Scientist: How does an antibody grip a surface where arginines crowd around small hydrophobic patches? That is the problem at this site on a bacterial YkgJ family cysteine cluster protein.

The target is: MKHTLCHRSELDDTRTWHRFHKGMCDECHACCCTMPVEVWLPDLIRMGLVDEFEAEGPAKQIAKRLTQARVVDQFNHASGVFILARRANGDCIYLTRDTRRCSIYEQRPQTCRNHPQKGPRPGFCAFRSKRTDTSPAED

The starting Fv is: VH: QVQLQQWGAGLLKPSETLSLTCAVYGGSFSGYYWSWIRQPPGKGLEWIGEINHSGNTNYNPSLKSRVTMSVDTSKNQFSLKVSSVTAADTAVYFCARDGLYDQDFDVWGKGTTVTVSS VL: QSVLTQPPSASGTPGQRVSISCSGSSSISRAGFVWWYQQLPGTAPKLLIFENNKRPSGVPDRFSGSKSGTSASLAISGLRSEDEADYYCAALDVSIVSWVFGTGTKVTVL

The predicted pose of the binder on its target:
Amino acid sequence: MKHTLCHRSELDDTRTWHRFHKGMCDECHACCCTMPVEVWLPDLIRMGLVDEFEAEGPAKQIAKRLTQARVVDQFNHASGVFILARRANGDCIYLTRDTRRCSIYEQRPQTCRNHPQKGPRPGFCAFRSKRTDTSPAED
Amino acid sequence: QVQLQQWGAGLLKPSETLSLTCAVYGGSFSGYYWSWIRQPPGKGLEWIGEINHSGNTNYNPSLKSRVTMSVDTSKNQFSLKVSSVTAADTAVYFCARDGLYDQDFDVWGKGTTVTVSS
Amino acid sequence: QSVLTQPPSASGTPGQRVSISCSGSSSISRAGFVWWYQQLPGTAPKLLIFENNKRPSGVPDRFSGSKSGTSASLAISGLRSEDEADYYCAALDVSIVSWVFGTGTKVTVL
């Protein structure tokens, strides 16, 4: 089943992105939550997925456990970065299916807090209005 | 509509191996995990373990030493074996579908009553 | 081992609201999800609530769920005689990579 509004071609081309303003996310289809979400160990601790004793141990064991629990899709050993798991349709596992709102907003990773002030085009995001979801994007 | 049919031997002697099979109809086998869950008479539900189409497993740590699950993707079937059974393994055994952070255990088999004689 | 604790029973008269708690700080993380299941006598469990507070198609809106931190609650408003059943919460305990079911609550309609 396809997501009618979140196309890779638009997500990968920041020239199609919109200038960000406060309150914009309330009317957004949350296409940024179909992109890989980079998380760091402090995020995982804040989220309650890793305790501080475990955090001082081998990162490979953390990654194995979180992958087995299907919370994490990837771990880059060189950078120490984890990628949050995504559903089969490409959505972040924390994106609610009906409202498309983040179910962990207050604990969300720093990457999500920094977006779009940091990212491929600072100050711009891949905004998609919920009102226009009946008109699929054309290439 | 996804449906699960399950079967296996219902009466065992102590020390035997419990063996159950569950077949998946009317839906995709891949893309999900497939679980066994048991319920002793008059007691609550206990998750035993899960398996996906690639044979990856996670087991309840309290049962892990005695549990083996397997999959036959050509038949859309998955199976449970519990070794060295005792009376404590007497229960109704259910198979169920689970997905990651979605409607987990949304489809269940009807259950198989397993009795381990004393 | 991991335990999700529920009250063993709850009761109400038709039309009343009944709430069932589910707690387990080791099994429910702050970012985790809780599921709820209804089990009528002699049947397999039925999914009632997923992802803390969402209802599958066909589940009446008088069933609602919530989660705060490491505790969750199921509420049944407008209690009906057909709601007499056992109710179980469940969560994936990420620390041991194991699903855990709650101890179960028998709801009686008086």
């Amino acid at each position: 089943m396809k997501h009618t509004l979140c196309h890779r071609s638009e997500l990968d081309d920041t020239r199609t992105w919109h200038r960000f303003h406060k309150g914009m996310c309330d009317e957004c289809h949350a296409c940024c939550c179909t992109m890989p979400v980079e998380v760091w160990l402090p995020d995982l601790i804040r989220m309650g997925l890793v305790d501080e004793f475990e955090a001082e141990g081998p990162a490979k064991q953390i990654a194995k456990r979180l992958t087995q629990a299907r919370v994490v899709d990837q771990f880059n050993h060189a950078s120490g970065v984890f990628i949050l798991a995504r559903r089969a349709n490409g959505d972040c596992i924390y994106l609610t299916r009906d409202t498309r709102r983040c179910s962990i907003y207050e604990q969300r990773p720093q990457t999500c807090r920094n977006h779009p002030q940091k990212g491929p085009r600072p100050g711009f995001c891949a905004f998609r209005s919920k009102r226009t979801d009946t008109s699929p994007a054309e290439d | 509509q996804v449906q699960l049919q399950q079967w296996g031997a219902g009466l065992l002697k102590p020390s035997e191996t419990l063996s159950l099979t569950c077949a998946v109809y009317g839906g995709s086998f891949s893309g999900y995990y497939w679980s066994w869950i048991r319920q002793p008479p008059g007691k609550g539900l206990e998750w035993i373990g899960e398996i996906n189409h690639s044979g990856n497993t996670n087991y309840n740590p309290s049962l892990k030493s005695r549990v083996t699950m397997s999959v036959d993707t050509s038949k859309n079937q998955f199976s449970l074996k519990v070794s060295s059974v005792t009376a404590a393994d007497t229960a109704v055994y259910f198979c169920a579908r689970d997905g990651l952070y979605d409607q987990d255990f949304d489809v269940w088999g009807k259950g198989t009553t397993v009795t381990v004689s004393s | 081992q991991s335990v999700l604790t529920q009250p063993p029973s709850a009761s109400g008269t038709p039309g009343q609201r009944v709430s069932i708690s589910c707690s387990g700080s080791s099994s429910i993380s702050r970012a985790g999800f809780v599921w709820w299941y209804q089990q009528l006598p002699g049947t397999a469990p039925k999914l009632l609530i997923f992802e803390n507070n969402k209802r599958p198609s066909g589940v009446p809106d008088r069933f609602s769920g919530s989660k705060s931190g490491t505790s969750a609650s199921l509420a049944i408003s407008g209690l009906r005689s057909e709601d007499e059943a056992d109710y179980y919460c469940a969560a994936l305990d990420v620390s041991i990579v194991s699903w855990v079911f709650g101890t179960g609550t028998k709801v009686t309609v008086l």

Colleague: It has to balance charge against fit. All structures and binding effects here are computed, and would need experiments to confirm them. H: and L: mark the heavy and light chains, each numbered sequentially; unprefixed residues are the target's.

Scientist: In CDR-L2, L:K54 rests against T96 and forms a salt bridge with D98. Does L:K54H leave binding unchanged?

Colleague: No, predicted binding goes up, and this becomes the reference, our running best. Histidine lies against R97, which gains a salt bridge to L:E51 but loses its packing with H:D102. Hydrogen bonds to the Q68 and M47 backbones also go. Removing a positive charge near R97 may outweigh those losses.

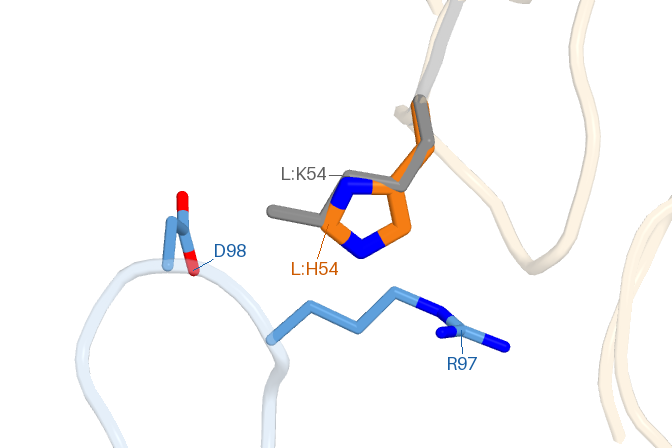
L:K54H beside R97 and D98, with the old binder laid onto the new pose, the old side chain gray, the new orange and target residues blue. Each close-up shows one of several predicted models, with close polar atoms joined by dashes; the text follows the consensus of the predictions, so the two can differ.

Scientist: L:L92 in CDR-L3 contacts A69. What does L:L92V do to the strength of the complex?

Colleague: Weakens it, in the prediction. Valine keeps no steady contact, probably being too short to reach A69.

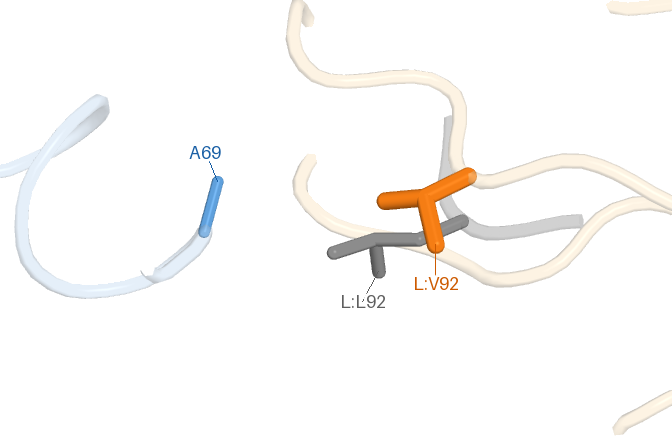
L:L92V with A69.

Scientist: L:F33 in CDR-L1 grazes R87 and I93. How does binding shift, if at all, with L:F33I?

Colleague: Predicted binding shifts sharply downward, and no reliable pose emerges. Such light contacts don't explain that; perhaps the ring supports the surrounding loops.

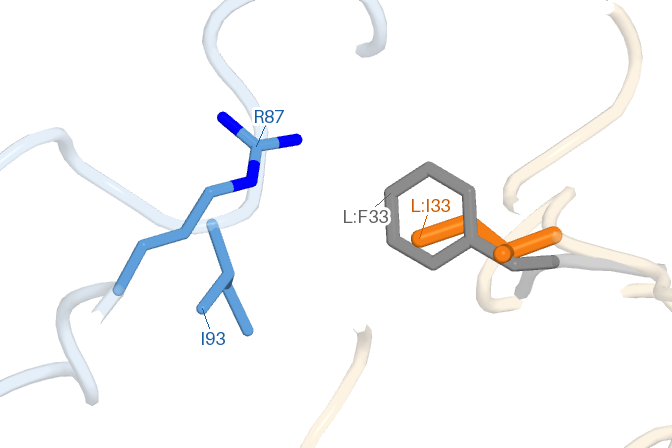
L:F33I laid onto the earlier design's pose, with R87 and I93.

Scientist: L:V97 in CDR-L3 nestles against R65, Q68 and A69. Claim: L:V97W and the reference bind about equally. True or false?

Colleague: False; the variant is predicted to bind far worse, and cannot be placed with confidence. Tryptophan is probably too bulky against this helix.

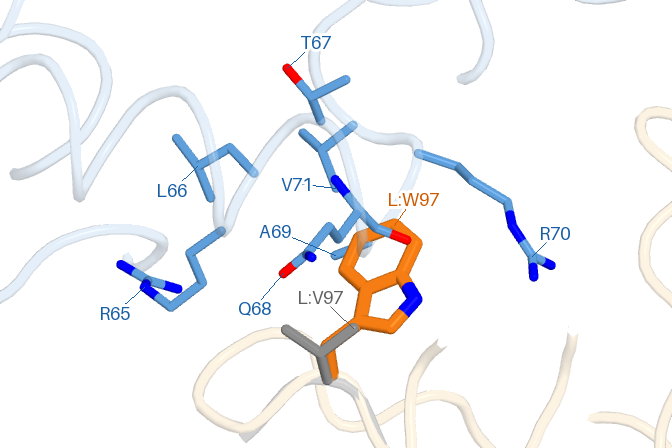
L:V97W laid onto the earlier design's pose, with R65 through V71.

Scientist: H:T57 in CDR-H2 just brushes Q68. With H:T57S, does the binder become less sticky?

Colleague: No, about equally sticky as modelled, so threonine stays. Serine has no lasting contact, though H:D102 now meets R97 and L:A31 meets M47. The missing methyl seems unimportant.

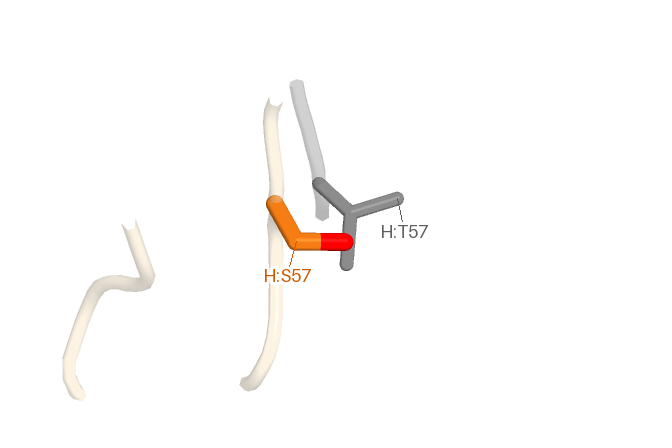
H:T57S, with no target residue close enough to draw.

Scientist: L:V94 in CDR-L3 touches A69 and V71, and its backbone hydrogen-bonds to R65. Does L:V94W leave binding unchanged?

Colleague: No, computed binding goes down. Tryptophan keeps those contacts and adds L49, while L:A31 gains contacts with M47 and Y94. The gains don't explain the decline; accommodating the large ring may strain the fit.

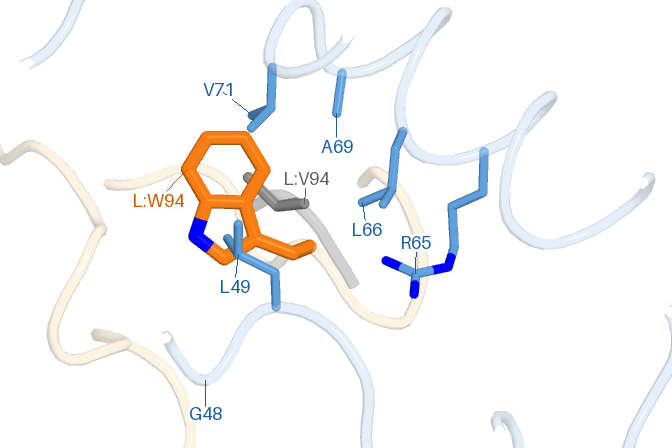
L:V94W among L49, R65, A69 and V71.

Scientist: H:G99 in CDR-H3 has no consistent target contact. What does H:G99L do to the complex?

Colleague: It is predicted to strengthen it greatly, giving a new reference. Leucine only skims R70, but H:D102 gains a salt bridge to R87 and packing against R97, and H:D104 pairs with R97. Replacing flexible glycine may settle the loop so that its acids face those arginines.

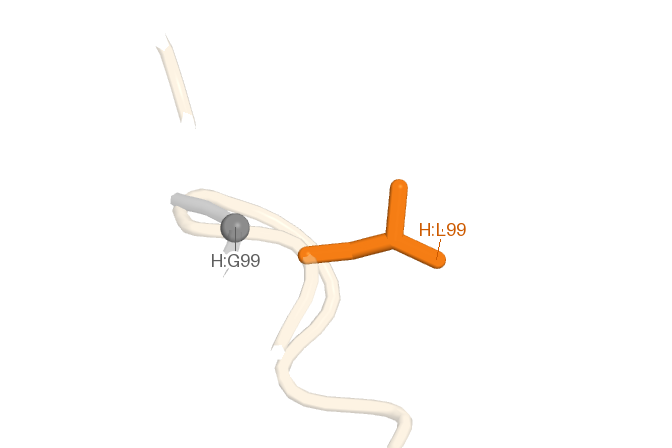
H:G99L, with no target residue near enough to show.

Scientist: L:V97 still sits against R65, Q68 and A69. How does binding shift with L:V97N?

Colleague: Steeply downward, by prediction. Asparagine contacts Q68 and A69 and even hydrogen-bonds to the Q68 backbone, but loses R65. That bond may not repay stripping water from an amide. Together with the tryptophan round, this suggests a need for something both small and nonpolar.

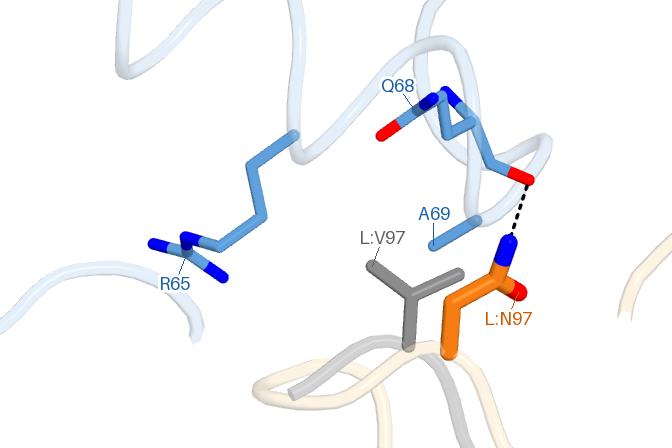
L:V97N with R65, Q68 and A69.

Scientist: L:S95 in CDR-L3 lightly touches R65. True or false: L:S95G binds about as well as the reference?

Colleague: True, as computed, so serine stays. Glycine still brushes R65, although L:V94 loses V71. The hydroxyl appears dispensable.

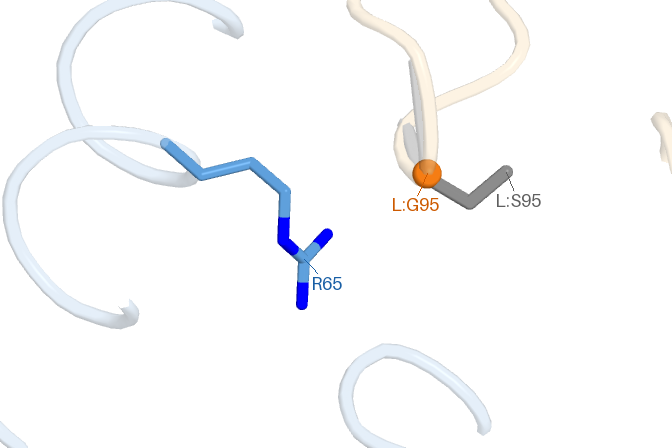
L:S95G beside R65.

Scientist: At that same glancing contact with R65, does L:S95N make the binder less sticky?

Colleague: No, it is predicted to be about equally sticky, and the reference stands. Asparagine also just reaches R65, while L:V94 loses L49 and V71. This side chain probably contributes little.

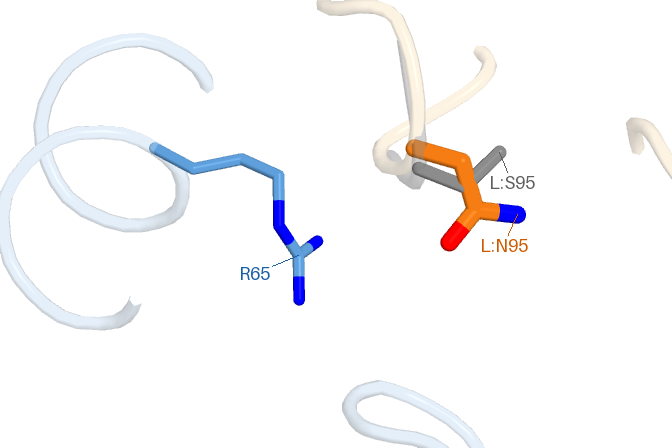
L:S95N beside R65.

Scientist: L:E51 in CDR-L2 forms salt bridges with R87 and R97. Does L:E51V leave binding unchanged?

Colleague: No, modelled binding goes down. Valine merely grazes S103. Those bridges vanish, as does the one between H:D104 and R97, and packing shifts around H:L100, H:Y101 and L:A31. The glutamate likely anchors a charged network that valine cannot join.

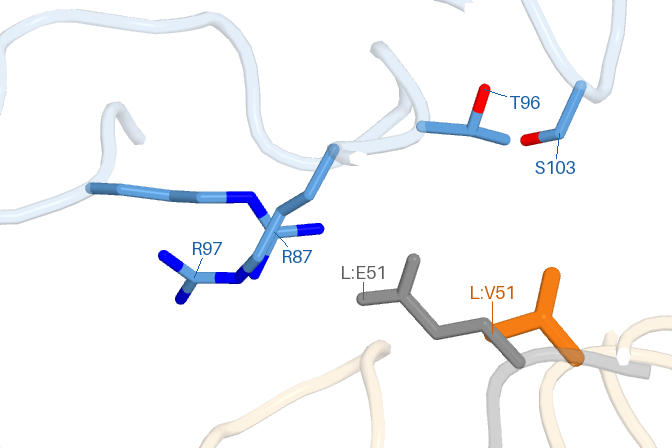
L:E51V with R87, T96, R97 and S103.

Scientist: L:V94 now contacts L49, A69 and V71, with its backbone bonded to R65. What does L:V94L do to the complex?

Colleague: Weakens it, the prediction says. Leucine keeps the R65 bond and V71 but loses L49 and A69. Since both larger residues fare worse, valine's compact, beta-branched shape seems to matter.

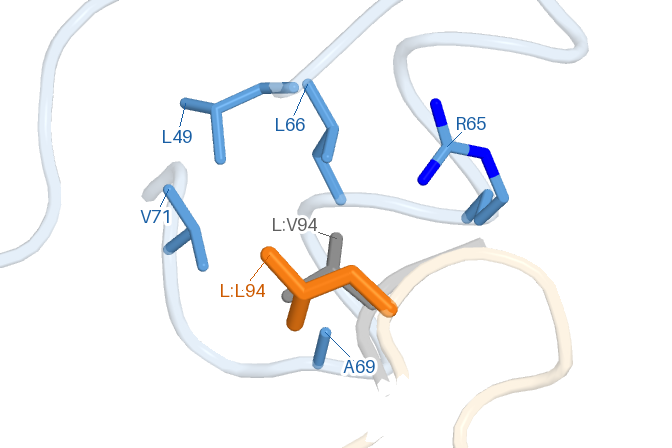
L:V94L among L49, R65, A69 and V71.

Scientist: H:D102 in CDR-H3 pairs its charge with R87 and R97. How does binding shift with H:D102Y?

Colleague: Predicted binding doesn't notably shift, so aspartate stays. Tyrosine lies against both arginines, and that aromatic packing may compensate for the lost salt bridges.

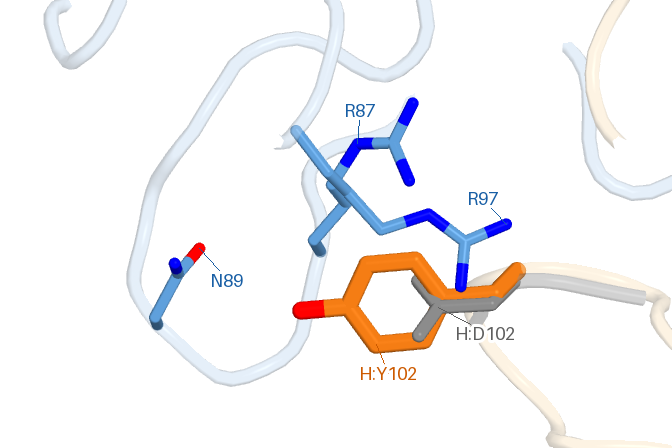
L:D102Y's heavy-chain position is shown as H:D102Y, with R87, N89 and R97.

Scientist: H:D98 in CDR-H3 makes a salt bridge with R70. Claim: H:D98L and the reference bind about equally. True or false?

Colleague: False; the variant is predicted to bind better and becomes the reference. Leucine hardly touches R70, while H:Y101 gains contact with I93. R70 has another acidic partner in H:E50, so burying this aspartate may cost more than its bridge returns.

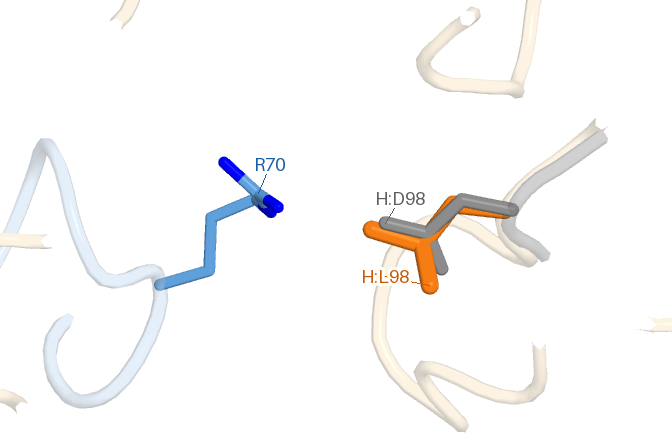
H:D98L beside R70.

Scientist: L:H54 now rests on T96 and D98, hydrogen-bonding to the latter. With L:H54N, does the binder become less sticky?

Colleague: No, about equally sticky in the prediction, and histidine stays. Asparagine only brushes T96, and H:Y101 loses I93. That fits the idea that shedding lysine's charge matters more than histidine's particular contacts.

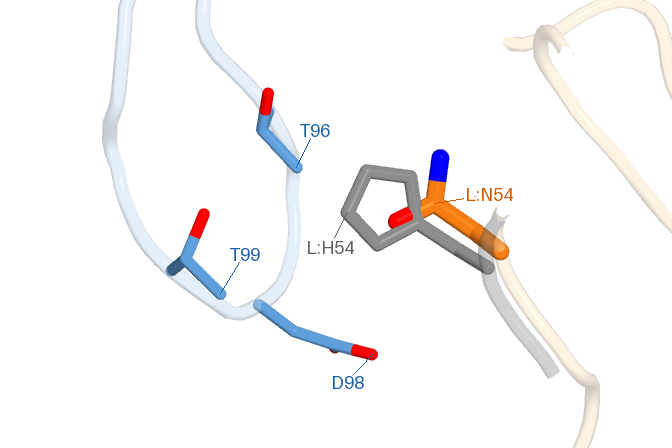
L:H54N with T96, D98 and T99.

Scientist: L:A31 in CDR-L1 touches M47 and Y94, and shares a backbone hydrogen bond with M47. Does L:A31Y leave binding unchanged?

Colleague: Yes, essentially unchanged as computed, so alanine stays. Tyrosine contacts M47 and Q107 but gives up Y94 and the hydrogen bond, while L:V94 loses L49. Gains and losses may cancel.

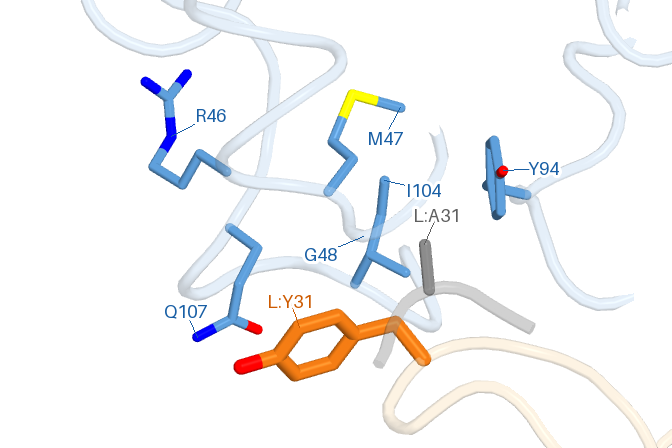
L:A31Y with M47, Y94 and Q107.

Scientist: Which design comes out best overall?

Colleague: The one with the mutations L:K54H+H:G99L+H:D98L. It has a confidently modelled interface and is predicted to bind far better than the start.

Its sequence is: VH: QVQLQQWGAGLLKPSETLSLTCAVYGGSFSGYYWSWIRQPPGKGLEWIGEINHSGNTNYNPSLKSRVTMSVDTSKNQFSLKVSSVTAADTAVYFCARLLLYDQDFDVWGKGTTVTVSS VL: QSVLTQPPSASGTPGQRVSISCSGSSSISRAGFVWWYQQLPGTAPKLLIFENNHRPSGVPDRFSGSKSGTSASLAISGLRSEDEADYYCAALDVSIVSWVFGTGTKVTVL

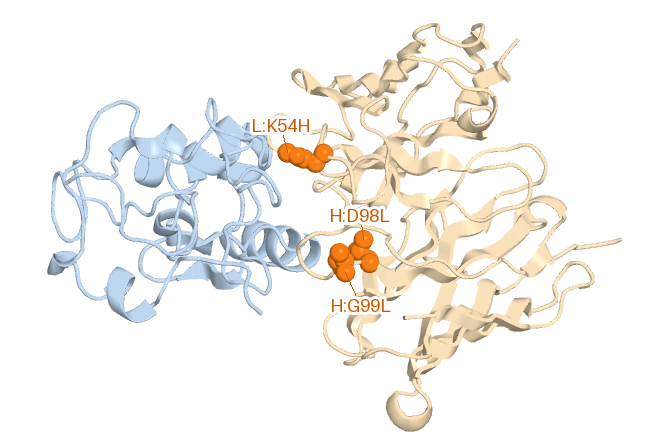
The whole final complex, target pale blue and binder pale orange, with side chains that differ from the start as orange spheres.

Scientist: So what does this target want from a binder?

Colleague: The predictions favor acids facing R87 and R97, notably L:E51, joined by H:D104 and H:D102, though the last tolerates tyrosine. Around A69 they favor closely fitted nonpolar residues: leucine at L:92 and valines at L:94 and L:97. They also favor keeping aromatic L:F33, which ends up against Y94 and S103. H:Y33, H:E50 and H:Y101 surround R70 in the model, but no round tests them.

Leucines at H:98 and H:99 are favored despite little direct contact, probably through their effects on the loop and its surroundings. H:57, L:31 and L:95 accept the mutations tried. For predicted affinity, avoid lysine at L:54, losing the acid at L:51, shortening L:92, enlarging L:94, and putting a bulky or polar side chain at L:97.